The target is a zinc finger protein from Bacillota.

Target sequence: MIICGLKSLIVRCQFCGRIRTYEVNLFQAMKKSGIKYTCECGANNVYISRENNKDIRIELNCFNCSDKHIYHIGLMDILRNNNIHCYQGSQICFIGDKESAKKILLEKQDLCKDCFSNFEVLGKALKQVYFLDKHNRINCNCGNSNISIEIFSDRIELKCKNCNSINIIFAETDEDLSILLRRDKIELREHNITCLDSINEKNRNIKKQGR

Starting minibinder sequence: SDEIIKFYLDIFEVFKGYKRAVALAFRMMNFLESGGASPDSKDFKRAIRSAKKLDDRELEVLLEILKEYRDLIGEDNPGLDYLISEVEKILKNR

Co-folded model of the target and the binder:
């Protein structure tokens, strides 16, 4: 019966941030000088090699800290499910049986709905919003300058506390960020919901600002 | 205002290693800004369910962010106090 050599490895790609699943043949890993697992984006996520006759060395490129982590698994430990953590505490890898991996993938997909769509773009967008606010370039045409902010997984919403108008700033793509970075100001319109990102208007006309 | 936007930016930069905790914290703050949450609301129940999926280090970061937010707003906020209490309970039960 040939069932104990195949494991599932789940990791978040350090470059593109997508969750990747690899099928690991432990018998091959023990016979070869090393096996590299590469994301569709081209980044090398995991390197598995034989440390000695009894141990497997797993080298992980960490999404969270950008460092490389090295984990050793003994032959007796490989039969168990293994969770690998960054030394900052976050789980960065799972290695285990196929059924446990399916459960974890379902859970991670649910948690990804509660995560940021693009952490880097959103962070850069927030820096620009801070810059505009600091220079008094975020205003509402109702005359009130008291603007609140809400941050979502895929966007920033600016709300006038007086008239409840909302400006939506999408922050999922480099194009979203480019649209924001080209703006000299953000003006909320009384009693309206406006969107800075023109992607939703693409089917009619795409208007370029300040090119 | 300037002060609250700077707070969000600082959290984003300081805790970039804890993206799930930061995302949940911002979601909780959004619920609180939308006008007085009730412990019985769907939003609070869903947020607490999400918090139970975090590991201990992520929960500690979430708790720290919520406490810093409490200090920032300076006013009594029963919904925020409730969220802090519930996160503390999750940590104690582990």
């Amino acid at each position: 019966m040939i069932i104990c050599g195949l494991k599932s490895l789940i990791v978040r790609c350090q470059f593109c941030g997508r969750i990747r699943t690899y099928e690991v043949n432990l018998f091959q890993a023990m016979k070869k000088s090393g096996i590299k697992y590469t994301c569709e984006c081209g980044a090398n996520n995991v390197y598995i090699s034989r440390e000695n006759n009894k141990d497997i060395r797993i080298e992980l490129n960490c999404f969270n800290c950008s460092d490389k982590h090295i984990y050793h698994i003994g032959l007796m430990d490989i039969l168990r499910n293994n969770n690998i953590h960054c030394y900052q505490g976050s789980q960065i890898c799972f290695i285990g049986d196929k059924e446990s991996a399916k459960k974890i993938l379902l859970e991670k997909q649910d948690l990804c709905k509660d995560c940021f769509s693009n952490f880097e773009v959103l962070g850069k967008a927030l820096k620009q919003v801070y810059f505009l606010d600091k220079h008094n370039r975020i205003n509402c045409n109702c005359g009130n300058s008291n603007i609140s902010i809400e941050i979502f997984s895929d966007r920033i919403e600016l709300k006038c506390k007086n008239c409840n108008s909302i400006n939506i700033i999408f922050a999922e793509t480099d194009e979203d960020l480019s649209i924001l970075l080209r703006r000299d100001k953000i003006e909320l319109r009384e009693h309206n919901i406006t969107c800075l990102d023109s992607i939703n208007e693409k089917n009619r006309n795409i208007k370029k600002q300040g090119r | 205002s300037d002060e609250i936007i700077k707070f969000y930016l600082d959290i984003f930069e300081v805790f970039k290693g804890y993206k799930r905790a930061v995302a949940l914290a911002f979601r909780m703050m959004n619920f609180l800004e939308s006008g007085g949450a009730s412990p019985d609301s769907k939003d609070f129940k869903r947020a607490i369910r999400s918090a139970k999926k975090l590991d201990d280090r992520e929960l500690e970061v979430l708790l720290e962010i919520l406490k810093e937010y409490r200090d920032l707003i300076g006013e009594d906020n029963p919904g925020l106090d409730y969220l802090i209490s519930e996160v503390e309970k999750i940590l104690k039960n582990r």

All structures and effects described here come from computational prediction and may not match real binding.

The first mutant, Lys19Gln in the binder's second helix, is predicted to be tolerated. Like lysine, glutamine lies against target Phe119, so that contact does not seem to need a charge. The binder shifts, Gln19 also reaches target Phe63, and binder Ser50 loses its hydrogen bond to target Asp114. The starting design remains the parent.

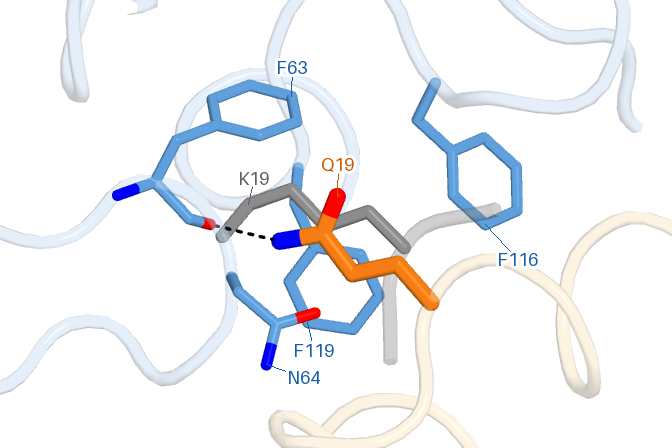
Lys19Gln beside target Phe63, Asn64, Phe116 and Phe119, with the old side chain gray, the new one orange and target residues blue. Only one of the repeated predictions is pictured each time, with dashes for its possible hydrogen bonds; some don't hold up in repeat predictions, and the text doesn't count them.

Lys16Ile, in the loop between the binder's first two helices, is predicted to be damaging. Both side chains touch target Phe119, and the mutant adds a contact between that ring and binder Val22. The contacts do not explain the decline, though a β-branched residue may suit this loop poorly.

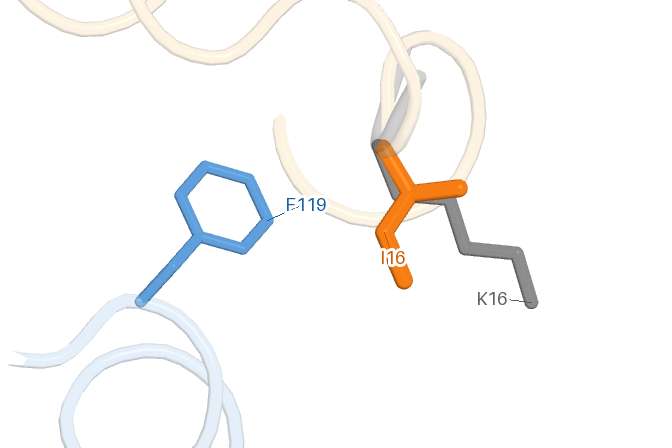
Lys16Ile near target Phe119, with the old binder overlaid on the new pose.

Arg20Gln is expected to make little difference. Arginine rests against target Cys115 from the second helix, whereas glutamine only grazes target Asp114. The arginine's contact therefore appears dispensable.

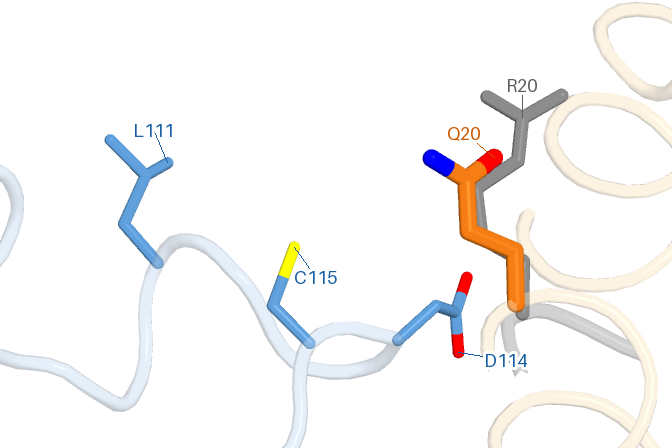
Arg20Gln with target Leu111, Asp114 and Cys115.

Phe26Tyr is also predicted to be tolerated. Either binder ring sits against target Phe116 and Ile151, suggesting that this hydrophobic patch accepts the added hydroxyl without rewarding it.

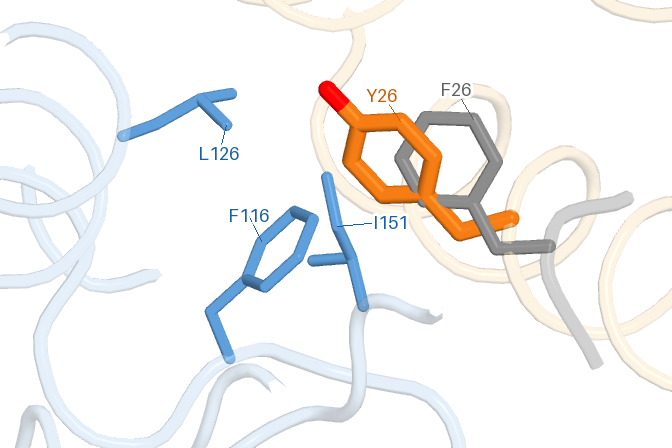
Phe26Tyr among target Phe116, Leu126 and Ile151.

For Asn30Lys, further along the second helix, the prediction is severe damage. The parent's asparagine touches target Glu150 and hydrogen-bonds to the backbone of target Ile151, in a strand. Lysine forms a salt bridge with Glu150, but the backbone bond disappears and the binder moves. The charge pair seems a poor replacement for a short, directional bond.

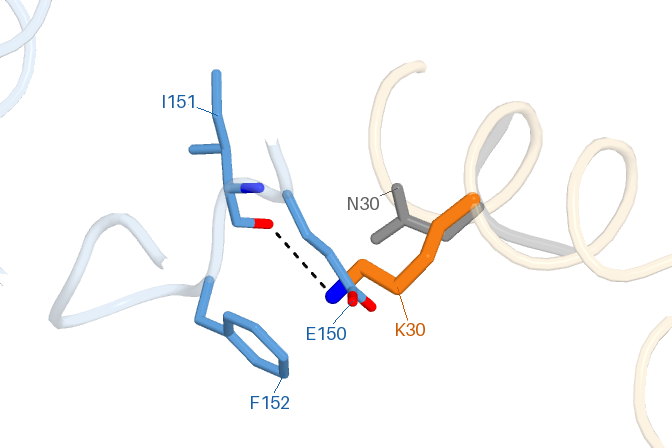
Asn30Lys beside target Glu150, Ile151 and Phe152, with the old binder overlaid on the new pose.

Asn30Ala is predicted to be damaging, though less so than lysine. Alanine still touches target Glu150 but has no polar side chain to offer the Ile151 backbone. Since so small a residue is unlikely to crowd the site, the result points to the hydrogen bond itself as valuable.

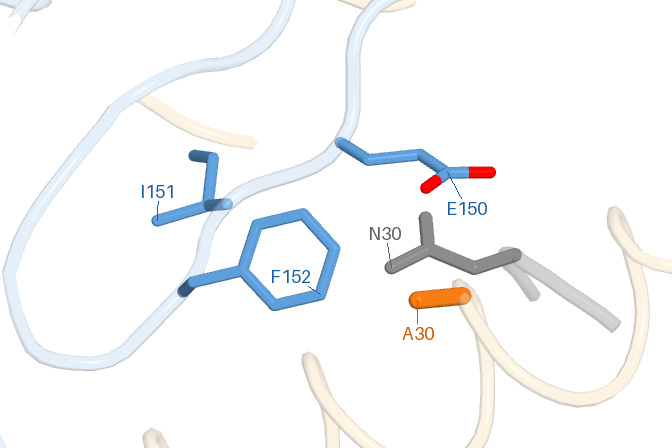
Asn30Ala beside target Glu150, Ile151 and Phe152.

Arg57Lys, in the binder's fourth helix, comes out as tolerated in the prediction. The substitution conserves the positive charge, and neither residue engages the target consistently.

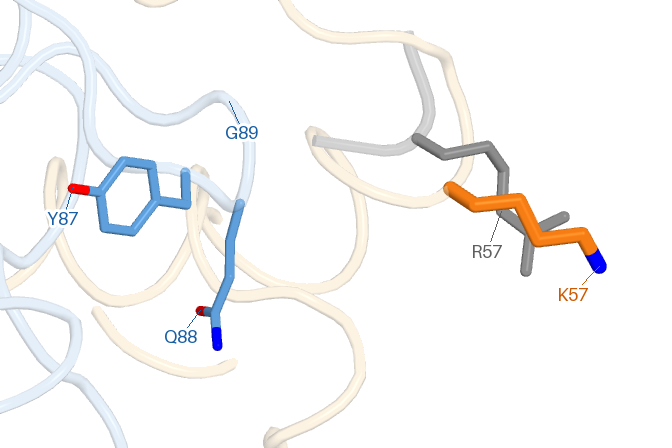
Arg57Lys with target Tyr87, Gln88 and Gly89.

Leu9Pro is predicted to be severely damaging. From the middle of the binder's first helix, leucine nestles against Leu126, Lys127 and Tyr130 of a target helix. The mutant cannot be placed on the target with confidence. Proline removes leucine's hydrophobic reach and lacks the backbone NH that a helix needs, so lost packing and helix distortion may both contribute.

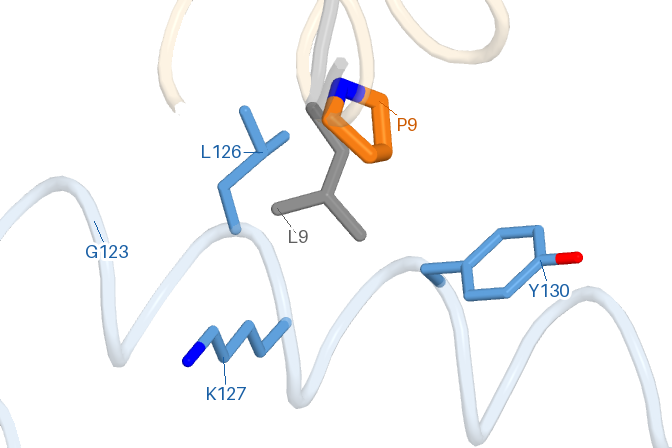
Leu9Pro with target Gly123, Leu126, Lys127 and Tyr130, the mutant overlaid on the earlier design's pose.

One turn earlier, Ile5Pro is predicted to be damaging. Isoleucine touches target Tyr130, Asp133 and Ile149, and proline retains the contacts with Tyr130 and Ile149. It may cost less here than at position 9 because proline is more easily accommodated near the start of a helix.

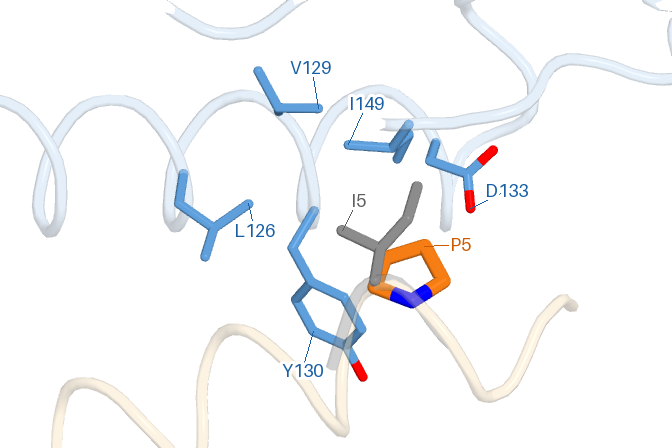
Ile5Pro among target Leu126, Val129, Tyr130, Asp133 and Ile149.

Asp2Ser, at the start of the first helix, is predicted to be advantageous. The binder's aspartate hydrogen-bonds to target Asp133 through its backbone, but also brings a negative charge close to that carboxylate. Serine keeps the backbone bond and adds a side-chain hydrogen bond to Asp133, probably turning a repulsion into an attraction. Binder Phe12 also gains a contact with target Ile151. This mutant becomes the parent.

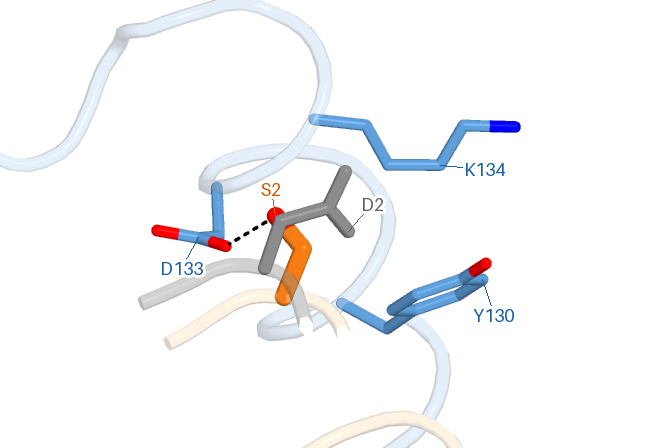
Asp2Ser near target Tyr130, Asp133 and Lys134.

In this background, Arg27Ser in the second helix is predicted to be damaging. Arg27 forms a salt bridge with target Asp114 in the starting design, but has no persistent partner in the current parent, and serine finds none either. Elsewhere, binder Ile5 gains target Val129 while binder Phe12 loses target Ile151. Local contacts leave the result unexplained, although arginine's charge could help near the acidic target loop.

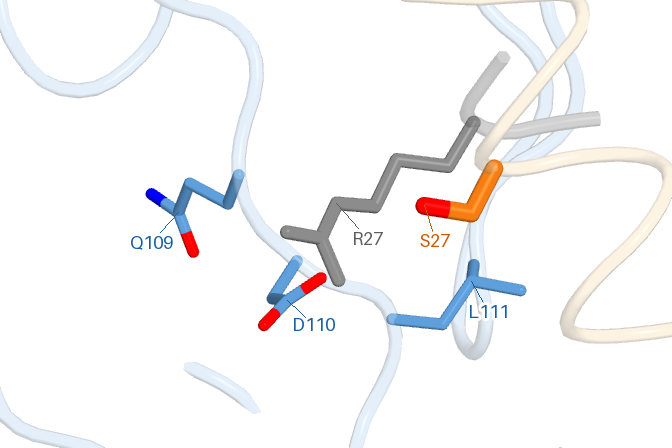
Arg27Ser with target Gln109, Asp110 and Leu111.

Ser50Thr, in the binder's third helix, leaves the prediction essentially unchanged. Serine has no lasting target contact in this parent, while threonine touches target Asp114 and hydrogen-bonds to it. The added bond brings no clear benefit, so Ser50 stays.

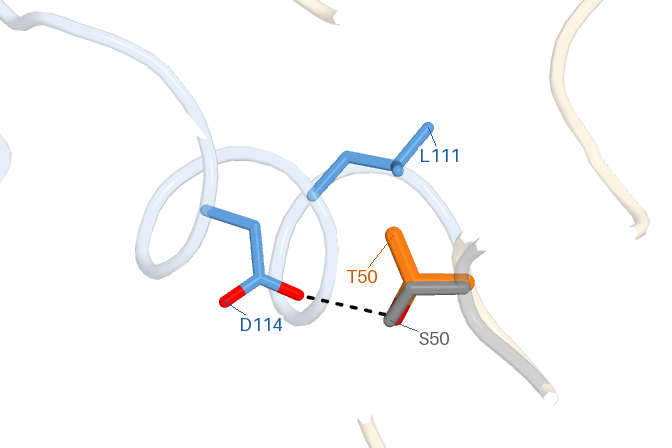
Ser50Thr near target Leu111 and Asp114, with the old binder overlaid on the new pose.

The prediction for Lys6Leu, in the first helix, is that it is tolerated. Leucine lies against target Tyr130 as lysine does, suggesting that the ring is served by either hydrocarbon chain. Binder Ile5 picks up target Leu126, while binder Ala23 loses target Cys115.

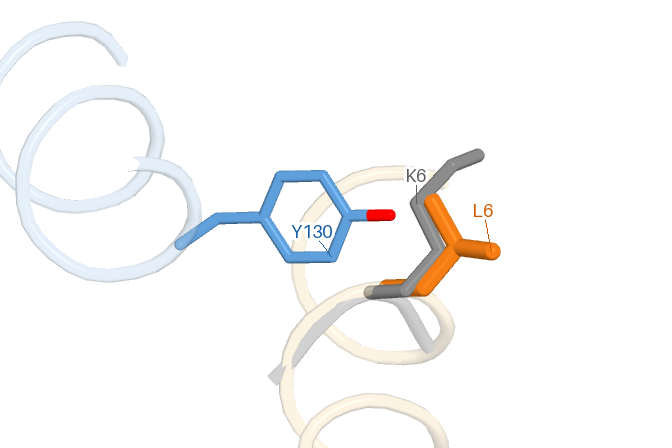
Lys6Leu beside target Tyr130, with the old binder overlaid on the new pose.

Lys19Arg is predicted to be damaging, despite conserving the charge. Arginine keeps the contact with target Phe119, but binder Phe12 loses target Ile151. Since glutamine is tolerated here in the starting design, the bulkier guanidinium group may be disturbing the fit, though the contacts do not establish this.

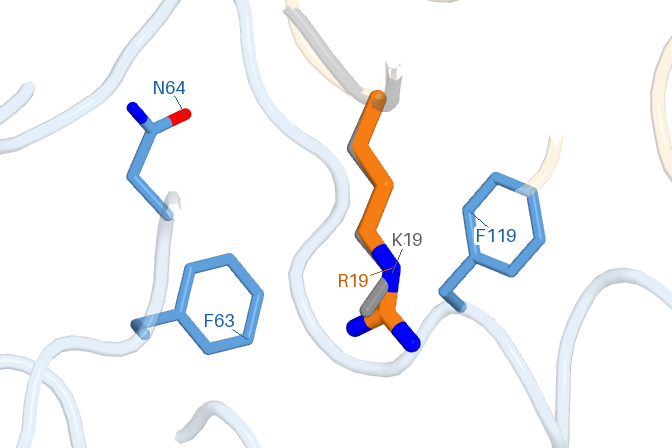
Lys19Arg near target Phe63, Asn64 and Phe119, with the old binder overlaid on the new pose.

Asn30His is expected to be severely damaging. Histidine touches target Glu150 and hydrogen-bonds to it, but gives up the bond to the target Ile151 backbone. Every replacement tried here loses that bond, and the larger ones fare worse than alanine, which suggests that extra bulk adds to the cost.

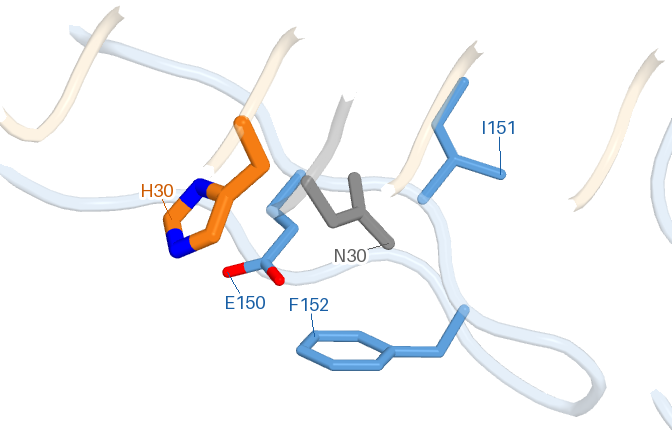
Asn30His beside target Glu150, Ile151 and Phe152.

Arg49Glu, a charge reversal in the third helix, is predicted to be tolerated. Neither binder side chain holds a stable contact with the target, which probably explains the indifference.

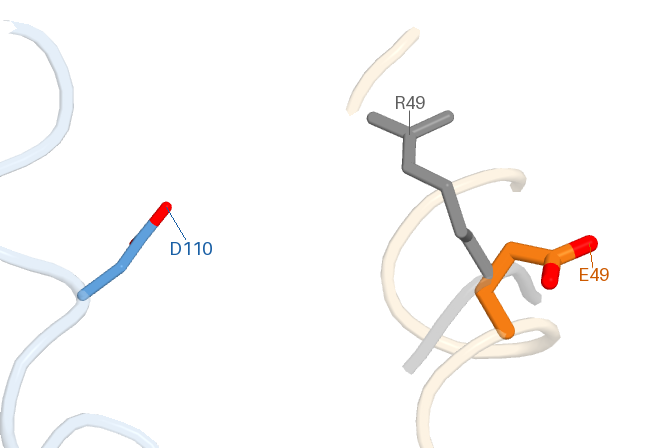
Arg49Glu with target Asp110.

Ala23Ile, in the second helix, is predicted to be advantageous. Alanine touches target Cys115 and Phe116. Isoleucine keeps Phe116, gives up Cys115 and extends to target Asp114 and Ser153, apparently filling space between the target's loops that a methyl group leaves open. Binder Arg27 now forms a salt bridge with target Asp114 and a hydrogen bond to the backbone of target Lys113. The substitution is kept.

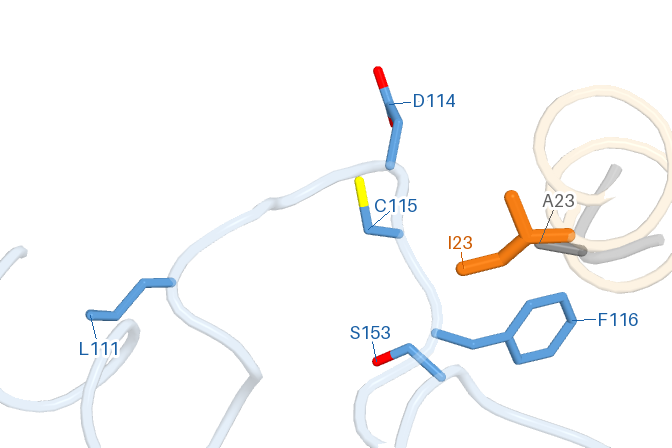
Ala23Ile among target Leu111, Asp114, Cys115, Phe116 and Ser153.

The best design overall is Asp2Ser + Ala23Ile, which is predicted to be far better than the start and has a confidently modelled interface.

Final sequence: SSEIIKFYLDIFEVFKGYKRAVILAFRMMNFLESGGASPDSKDFKRAIRSAKKLDDRELEVLLEILKEYRDLIGEDNPGLDYLISEVEKILKNR

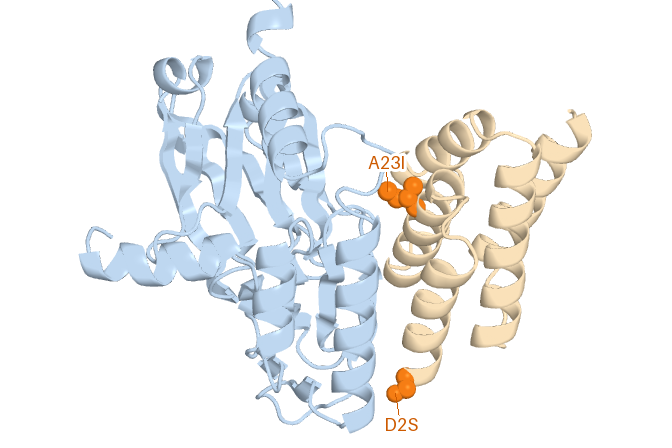
The final complex, with the target pale blue, the binder pale orange, and the side chains from Asp2Ser + Ala23Ile as orange spheres.

For this target, the predictions favor a hydrophobic face built from the binder's first two helices. On the first, Ile5, Tyr8, Leu9 and Phe12 cover a target surface that includes Phe116, Phe119, Leu126, Tyr130, Ile149 and Ile151, although Tyr8 and Phe12 are untested by substitution. On the second, position 23 does better with a branched hydrophobic residue than with alanine beside target Phe116, and position 26 accepts phenylalanine or tyrosine against target Ile151.

Around that face, the predictions favor a small, neutral hydrogen-bond donor at binder position 2 for target Asp133, arginine at 27 near target Asp114, and especially asparagine at 30 for the target Ile151 backbone. Lysine is preferred to isoleucine at 16 and to arginine at 19, both beside target Phe119. Binder positions 6, 20, 49, 50 and 57 accept the substitutions tried. The choices to avoid are proline in the first helix, an acidic residue facing target Asp133, and trading Asn30's backbone bond for an interaction with the side chain of target Glu150.